# Mutating a minibinder against a MaoC family dehydratase domain

The target was a MaoC family dehydratase N-terminal domain-containing protein from Bacillales.

Target sequence: MKIWKKYYCEVIRMIDKSLIGKISEPVYVEIEKGSIRKFARAIGDDNPVYHEESAARAKGYPSLLAPLTFPTTFRDVEPEWYTKIDKSKLLHGEQEYDYFRRFYAGERLKCIEKVVDVYEKEGKNGKLTFLVRDKEGYDETDQLVFKERQTLVIRG

Starting binder sequence: EYIKFDFLLLMGNADLMEDLLPGPPTKKTAKIVLFSLQHAEALSDDPSEARKVLKEVRKLIKEEKYQEAYDLVIDFFRSQ

Modelled complex:
């Protein structure tokens, strides 16, 4: 009973303004050809640079090009505070990308997630909480490759 | 080369999706929900249901049946 109430209370408080400024531990992501092909097929993008290495190399790329929205697939970088969100009340929403360069199959990126903002609005059916987070990917020379800003909407 | 872009991707709670994209659906709305379903398929461990719904949604959009396409995507997310 005590342990159950403690965990319940902690989950209820995890999405508030105290999260602003939190930074995750880094997670390393291997950029794989199969993952790029699967993603490109799913989003219906037939550009050969996402599917055939020979086509990518003909364009001067070292291997398959990662599609612009590909970082959406980096789910292994989810920090502890994110895992406590009730997914039945969650909508993934607006996403913004800053690319400083493109990246390709064969690369290894160091990814960090940061909480940028938390705010509330009244919706049609009660309070909505907005969580704005940045995911930053760095190459092996610690140069920033991309930044993804995502807004999550949580009912309550 | 520096590239900056943004887009609306709505995946998850179907009631929230309906709140944020009020009707009636347009071509733009239909493309947003199609894009969202495509990403749900791409992120799924078992994409077979999303893939089936995607085929029908694409067909409906080609036929300019935007309400029917929208309704199928909402039903998919509601069933998740």
């Amino acid at each position: 009973m005590k342990i159950w109430k403690k965990y319940y209370c902690e989950v209820i408080r995890m999405i508030d303004k105290s999260l602003i400024g939190k930074i995750s531990e880094p997670v390393y992501v291997e950029i794989e050809k199969g993952s790029i092909r699967k993603f490109a097929r799913a989003i219906g993008d037939d550009n050969p640079v996402y599917h055939e290495e020979s086509a990518a190399r003909a364009k001067g790329y070292p291997s398959l090009l990662a599609p612009l929205t590909f970082p959406t697939t980096f789910r292994d970088v989810e920090p502890e505070w994110y895992t406590k969100i009730d997914k039945s009340k969650l909508l993934h929403g607006e996403q913004e990308y800053d690319y400083f360069r493109r990246f390709y199959a064969g690369e290894r990126l160091k990814c960090i997630e940061k909480v940028v903002d938390v705010y509330e609005k009244e919706g049609k059916n009660g309070k909505l909480t907005f969580l704005v987070r940045d995911k930053e990917g760095y190459d092996e020379t610690d140069q920033l490759v991309f930044k993804e800003r995502q807004t999550l909407v949580i009912r309550g | 080369e520096y590239i900056k872009f943004d887009f609306l991707l709505l995946m998850g709670n179907a009631d929230l999706m309906e709140d944020l994209l009020p009707g009636p659906p347009t071509k733009k709305t239909a493309k947003i929900v199609l894009f969202s379903l495509q990403h749900a398929e791409a992120l799924s461990d078992d994409p077979s249901e999303a893939r089936k719904v995607l085929k029908e949604v694409r067909k409906l959009i080609k036929e300019e049946k935007y309400q029917e396409a929208y309704d199928l995507v909402i039903d998919f997310f509601r069933s998740q």

All structures and outcomes described here are model predictions, and none was measured experimentally.

## The binder's strand and helices

The first variant combined L8V, N13H and H39N, and predicted affinity decreased sharply. In the starting binder, Leu8 on the strand lay against target Glu94, and Asn13 in the following loop hydrogen-bonded to the backbone of target Ser88 and Leu90. His39, on the second helix, touched target Phe39 and Ile43 and hydrogen-bonded to Thr69. The variant could not be placed reliably, leaving the cause open.

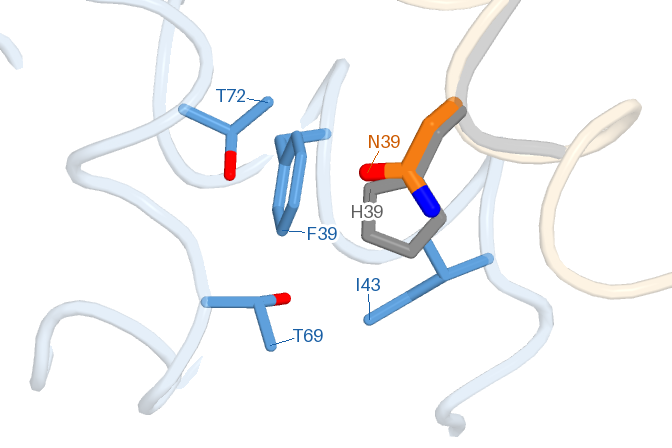
H39N laid onto the earlier pose near target Phe39, Ile43 and Thr69, with the old side chain gray, the new one orange and target residues blue. Dashes in these pictures mark polar contacts in a single prediction; the discussion ignores those that don't recur across predictions.

L16M, M17R and E41Y together were predicted to be deleterious. On the binder's first helix, Leu16 had nestled among target Leu91, Leu128, Val153 and Arg155, whereas Met16 found no stable partner. Arg17 left target Leu91 for Asn125, Leu128 and Arg155, while Tyr41 kept the contact with target Ala42. Binder Ile3 and Phe5 also lost their backbone hydrogen bonds, suggesting that the disturbance reached the strand.

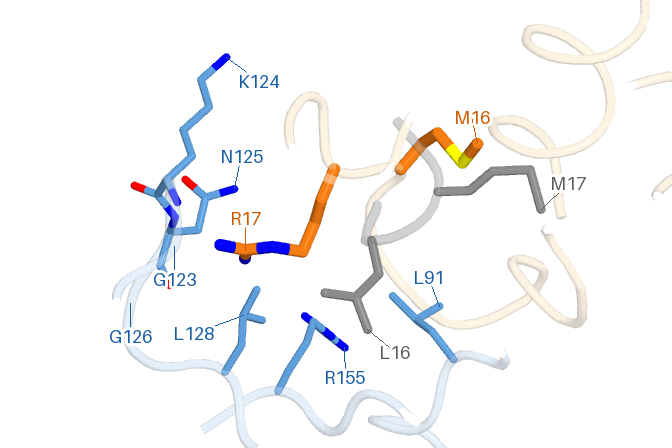
L16M and M17R beside target Leu91, Asn125, Leu128 and Arg155.

With F7I alone, predicted affinity increased greatly. On the binder's strand, Phe7 had touched target Thr69, Gln95 and Tyr97; Ile7 kept only Gln95, including their backbone hydrogen bond. The contacts did not explain the gain, though a compact, β-branched hydrophobic residue may suit a paired strand better. This became the best design so far.

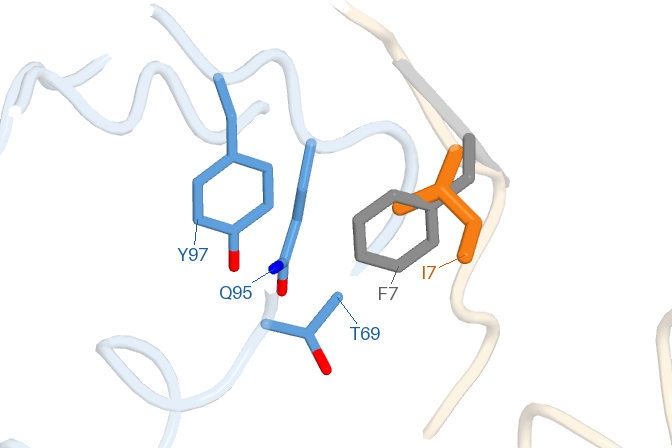
F7I with target Thr69, Gln95 and Tyr97.

Adding M11F and H39Q was predicted to be strongly deleterious. Binder Met11 had paired with target His92 at the strand's end, and binder His39 had sat against target Phe39, Ile43 and Thr69. No dependable complex emerged. Phenylalanine might have crowded its site, or glutamine failed to replace the histidine ring's packing.

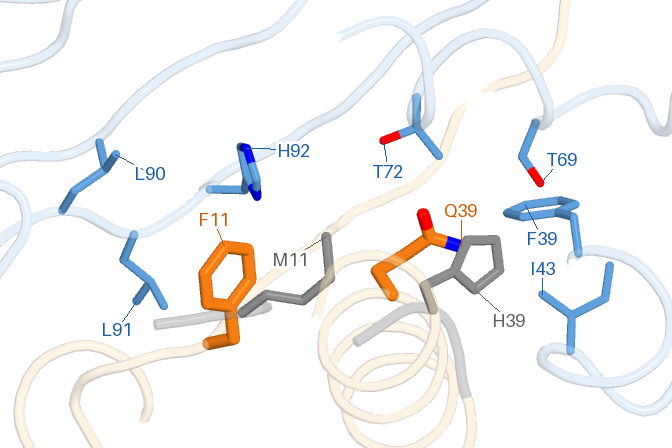
H39Q and M11F with target Phe39, Ile43, Thr69 and His92.

A large decrease in predicted affinity followed L16I, E41R and A42G. Binder Leu16 had occupied the hydrophobic patch around target Leu91, while binder Glu41 and Ala42 touched target Ala42 and Phe39, respectively. The new binding mode was uncertain. Glycine removes a packing methyl group and tends to destabilize helices, but its effect was not isolated.

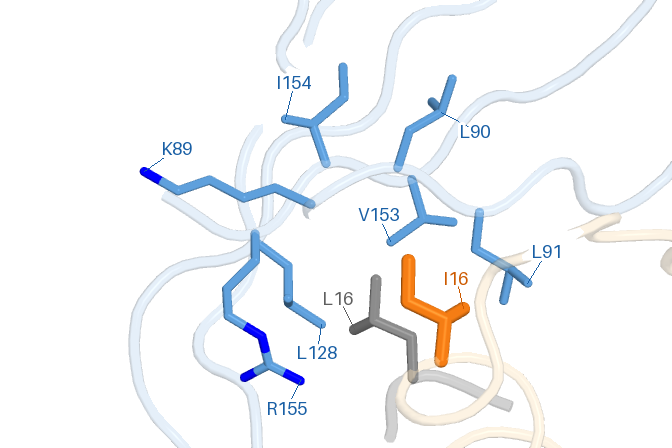
L16I laid onto the earlier pose near target Leu91, Leu128 and Val153.

For L8N, L9Y and E41I, predicted affinity fell steeply. Binder Leu8 had rested on target Glu94, Leu9 had paired with the backbone of target Gly93, and Glu41 had touched target Ala42. With no trustworthy placement to inspect, a poor fit of polar asparagine or bulky tyrosine on the strand remained only a possibility.

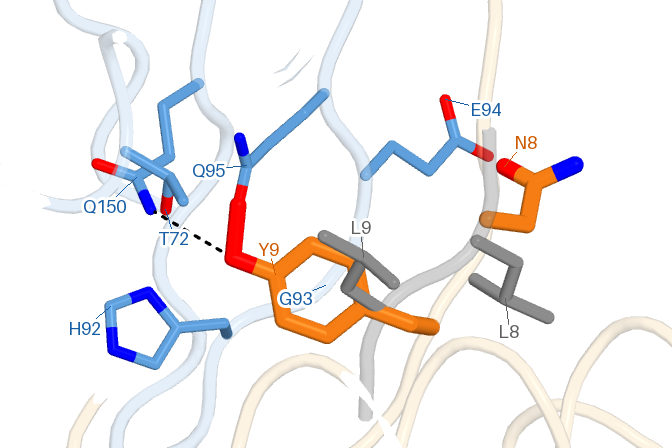
L9Y and L8N near target His92, Gly93, Glu94 and Gln95.

The pairing of N13T with L16I was predicted to be highly deleterious. Binder Thr13 still hydrogen-bonded to target Ser88 and Leu90, and Ile16 traded target Leu128 for Lys89, Leu90, Ile154 and Arg155. Binder Asp19 gained a hydrogen bond to target Asn125. However, Leu9 lost its backbone bond to target Gly93 and Met11 its packing against target His92, so the new contacts may have come at the strand's expense.

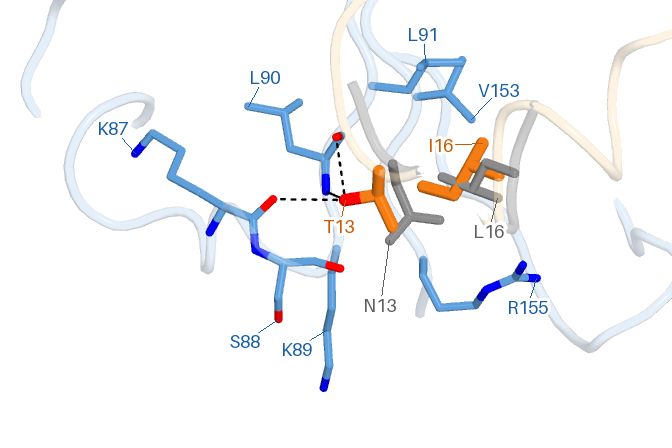
L16I and N13T among target Ser88, Leu90, Leu91 and Val153.

D6P, in the middle of the binder's strand, decreased predicted affinity dramatically. Asp6 had lain against target Glu96, close to the similarly charged Glu94. Proline removed that repulsion, yet the variant had no reliable pose. Its ring restricts the backbone and probably distorted the strand pairing.

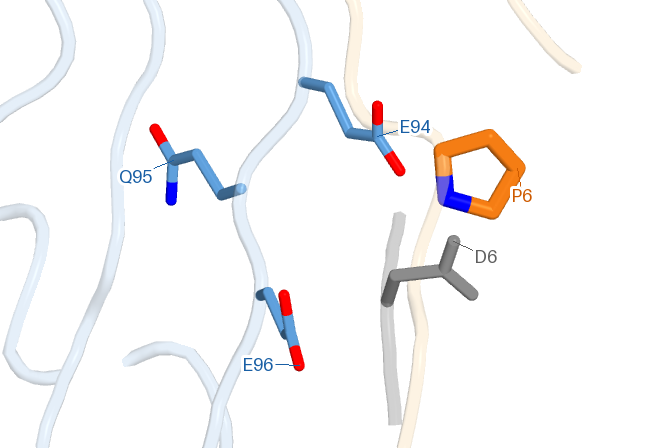
D6P laid onto the earlier pose beside target Glu94, Gln95 and Glu96.

The prediction for I7S was a large loss of affinity. Serine preserved the backbone bond to target Gln95 but gave up isoleucine's packing there. Contacts loosened on both sides, between binder Phe5, Leu9 and Met11 and target Tyr99, Gly93 and His92, respectively. Smaller size alone thus seemed not to explain isoleucine's advantage over phenylalanine; hydrophobicity and shape likely mattered.

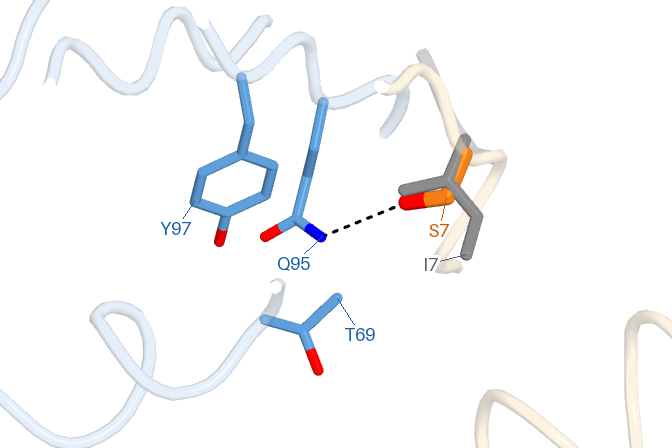
I7S with target Thr69, Gln95 and Tyr97.

Together, K4G, D6L and M17Q were predicted to be severely deleterious. Binder Lys4 had formed salt bridges with target Glu96 and Asp98, which glycine cannot make, and Met17 had covered target Leu91, a poorer match for polar glutamine. These changes may have outweighed any relief from removing Asp6's charge, although the modelled complex was too uncertain to tell.

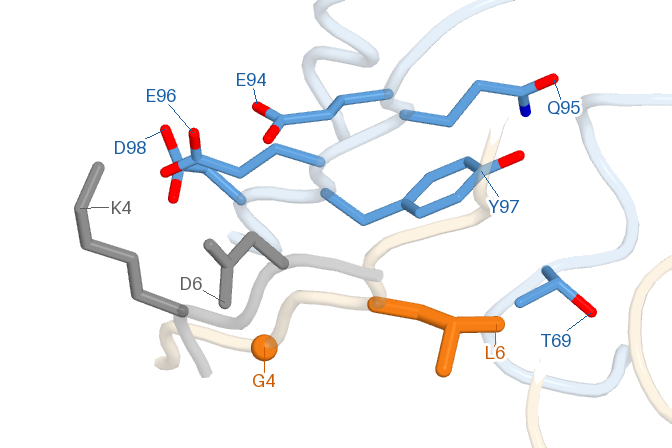
D6L and K4G opposite target Glu94, Glu96 and Asp98.

Predicted affinity dropped heavily with D6H and L16Y. Binder His6 touched target Glu94 instead of Glu96. Tyr16 retained target Leu91 and Leu128, reached Lys89 and hydrogen-bonded to Arg155, but lost Val153. The aromatic ring may have fitted this patch less well than leucine, though His6 could share the blame.

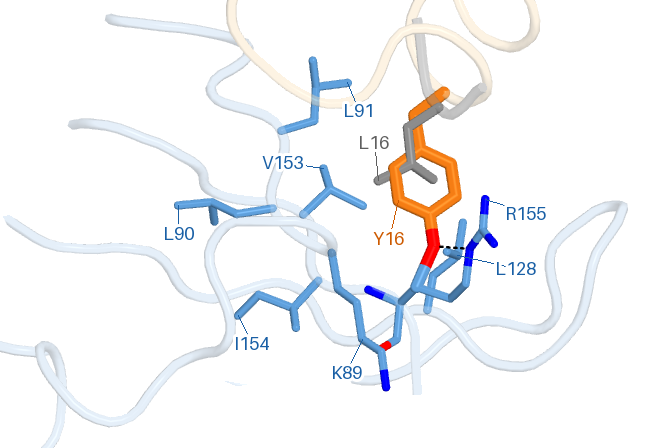
L16Y among target Lys89, Leu91, Leu128, Val153 and Arg155.

## The hydrophobic patch and the adjoining loop

On its own, L16K was predicted to be strongly deleterious. Binder Leu16 had lain against target Leu91, Leu128 and Val153, and the lysine variant could not be positioned with confidence. Burying a positive charge among those side chains, near target Arg155, was probably costly.

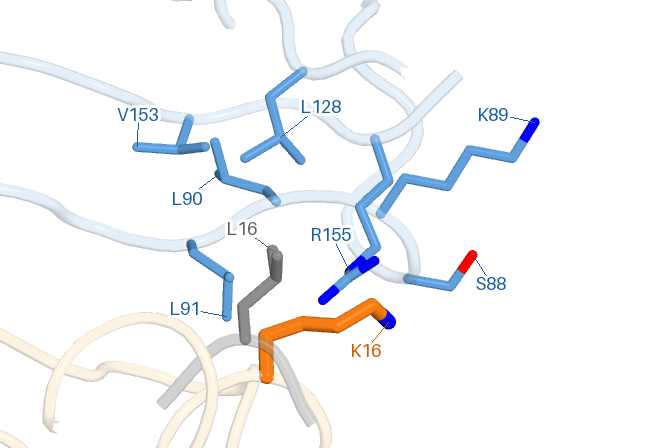
L16K near target Leu91, Leu128, Val153 and Arg155.

N13T was then tried alone, and predicted affinity decreased greatly. Binder Asn13 had tied the loop to the backbone of target Ser88 and Leu90; with threonine, no convincing complex formed. Branching close to the backbone may have disfavored the loop's shape. This mutation could therefore have accounted for the earlier loss alongside L16I.

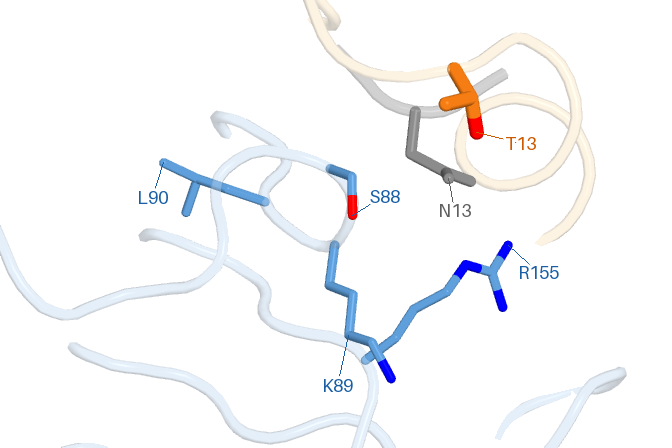
N13T beside target Ser88, Lys89 and Leu90.

## The target's edge strand and helical face

The variant carrying L10V and Q38F showed a large decrease in predicted affinity. On the binder's strand, Val10 kept leucine's contact with target Leu91. On the second helix, Phe38 lay against target Phe39 and Ala42, whereas Gln38 had touched Ile43. Despite new contacts elsewhere, including binder Phe35 with target Ile43, binder His39 lost its packing against target Phe39 and Ile43. The added ring may have shifted the helix.

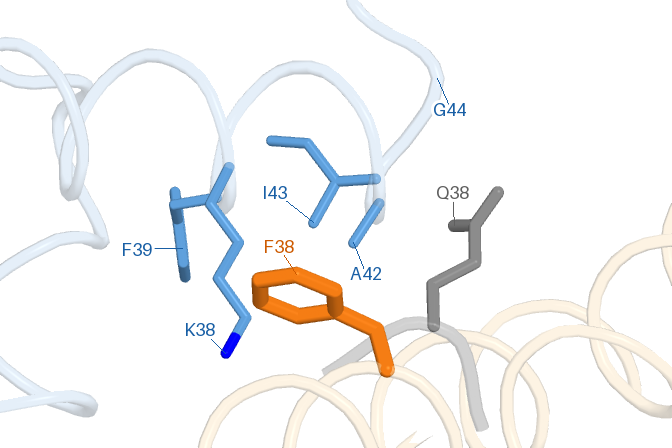
Q38F with target Phe39, Ala42 and Ile43.

D6K and M11I were jointly predicted to be beneficial. Binder Lys6 lay along target Glu94 and Glu96, replacing a repelling charge with a complementary one, although no salt bridge appeared. Ile11 kept methionine's backbone bond and packing with target His92, and binder Leu10 gained contact with target Gly93. Charge matching, isoleucine's preference for strands or both could have helped. Both mutations joined F7I in the best design so far.

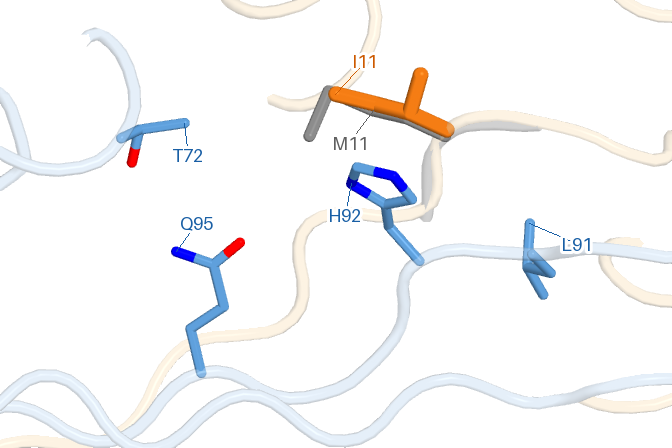
M11I near target Thr72, Leu91, His92 and Gln95.

E41K, on the binder's second helix, decreased predicted affinity. Lys41 touched target Ala42 as glutamate had, and added a hydrogen bond to its backbone. The contacts offered no explanation for the loss, and Glu41 stayed.

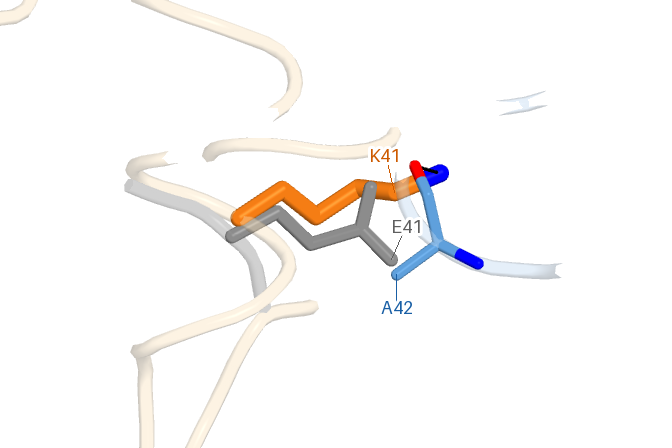
E41K beside target Ala42.

## The binder's first helix and the target's Lys124 loop

With L16I, D19E and Q67K, predicted affinity increased. Binder Ile16 held target Leu91, Leu128 and Val153 and added Arg155. Asp19 had only grazed the target loop, but the longer Glu19 lay against Gly123 and Lys124, hydrogen-bonded to the Lys124 backbone and to Asn125, and formed a salt bridge with Arg155. Binder position 67, on the fourth helix, made no lasting contact before or after. Packing was lost between Ile11 and target His92, and between Leu20 and target Leu91. Glutamate's reach was a plausible but unisolated cause of the gain, and all three mutations were kept.

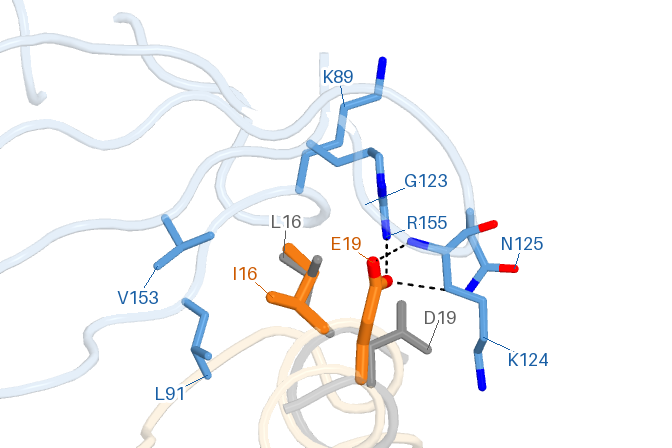
L16I and D19E with target Leu91, Lys124, Asn125 and Arg155.

## The whole interface

The overall best design carried D6K, F7I, M11I, L16I, D19E and Q67K. Its interface was modelled with confidence, and its predicted affinity was far above that of the starting binder.

Final binder sequence: EYIKFKILLLIGNADIMEELLPGPPTKKTAKIVLFSLQHAEALSDDPSEARKVLKEVRKLIKEEKYKEAYDLVIDFFRSQ

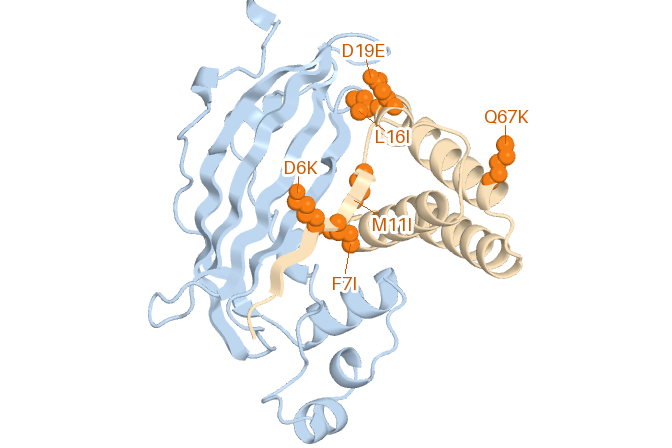
The final complex, with the target pale blue, the binder pale orange and side chains that differ from the start as orange spheres.

The predictions favored a binder strand paired with the target's backbone from His92 to Tyr99. That strand carried Phe5 against target Leu68, Tyr97 and Tyr99, and isoleucine at position 7 in preference to phenylalanine or serine. Lysines at positions 4 and 6 complemented the target's acidic Glu94, Glu96 and Asp98.

Beyond the strand, the favored binder kept Asn13 against the target backbone, leucine or isoleucine at position 16 on the hydrophobic patch, and glutamate at 19 reaching target Arg155. His39 provided both packing and a hydrogen bond, though it was only ever replaced alongside other residues.

The clearest things to avoid were proline at binder position 6, serine at 7, threonine at 13 and lysine at 16 or 41. Every variant that introduced phenylalanine or tyrosine also lost predicted affinity, always in combination with other mutations. Extra contacts alone did not ensure a better prediction, particularly when the strand pairing loosened.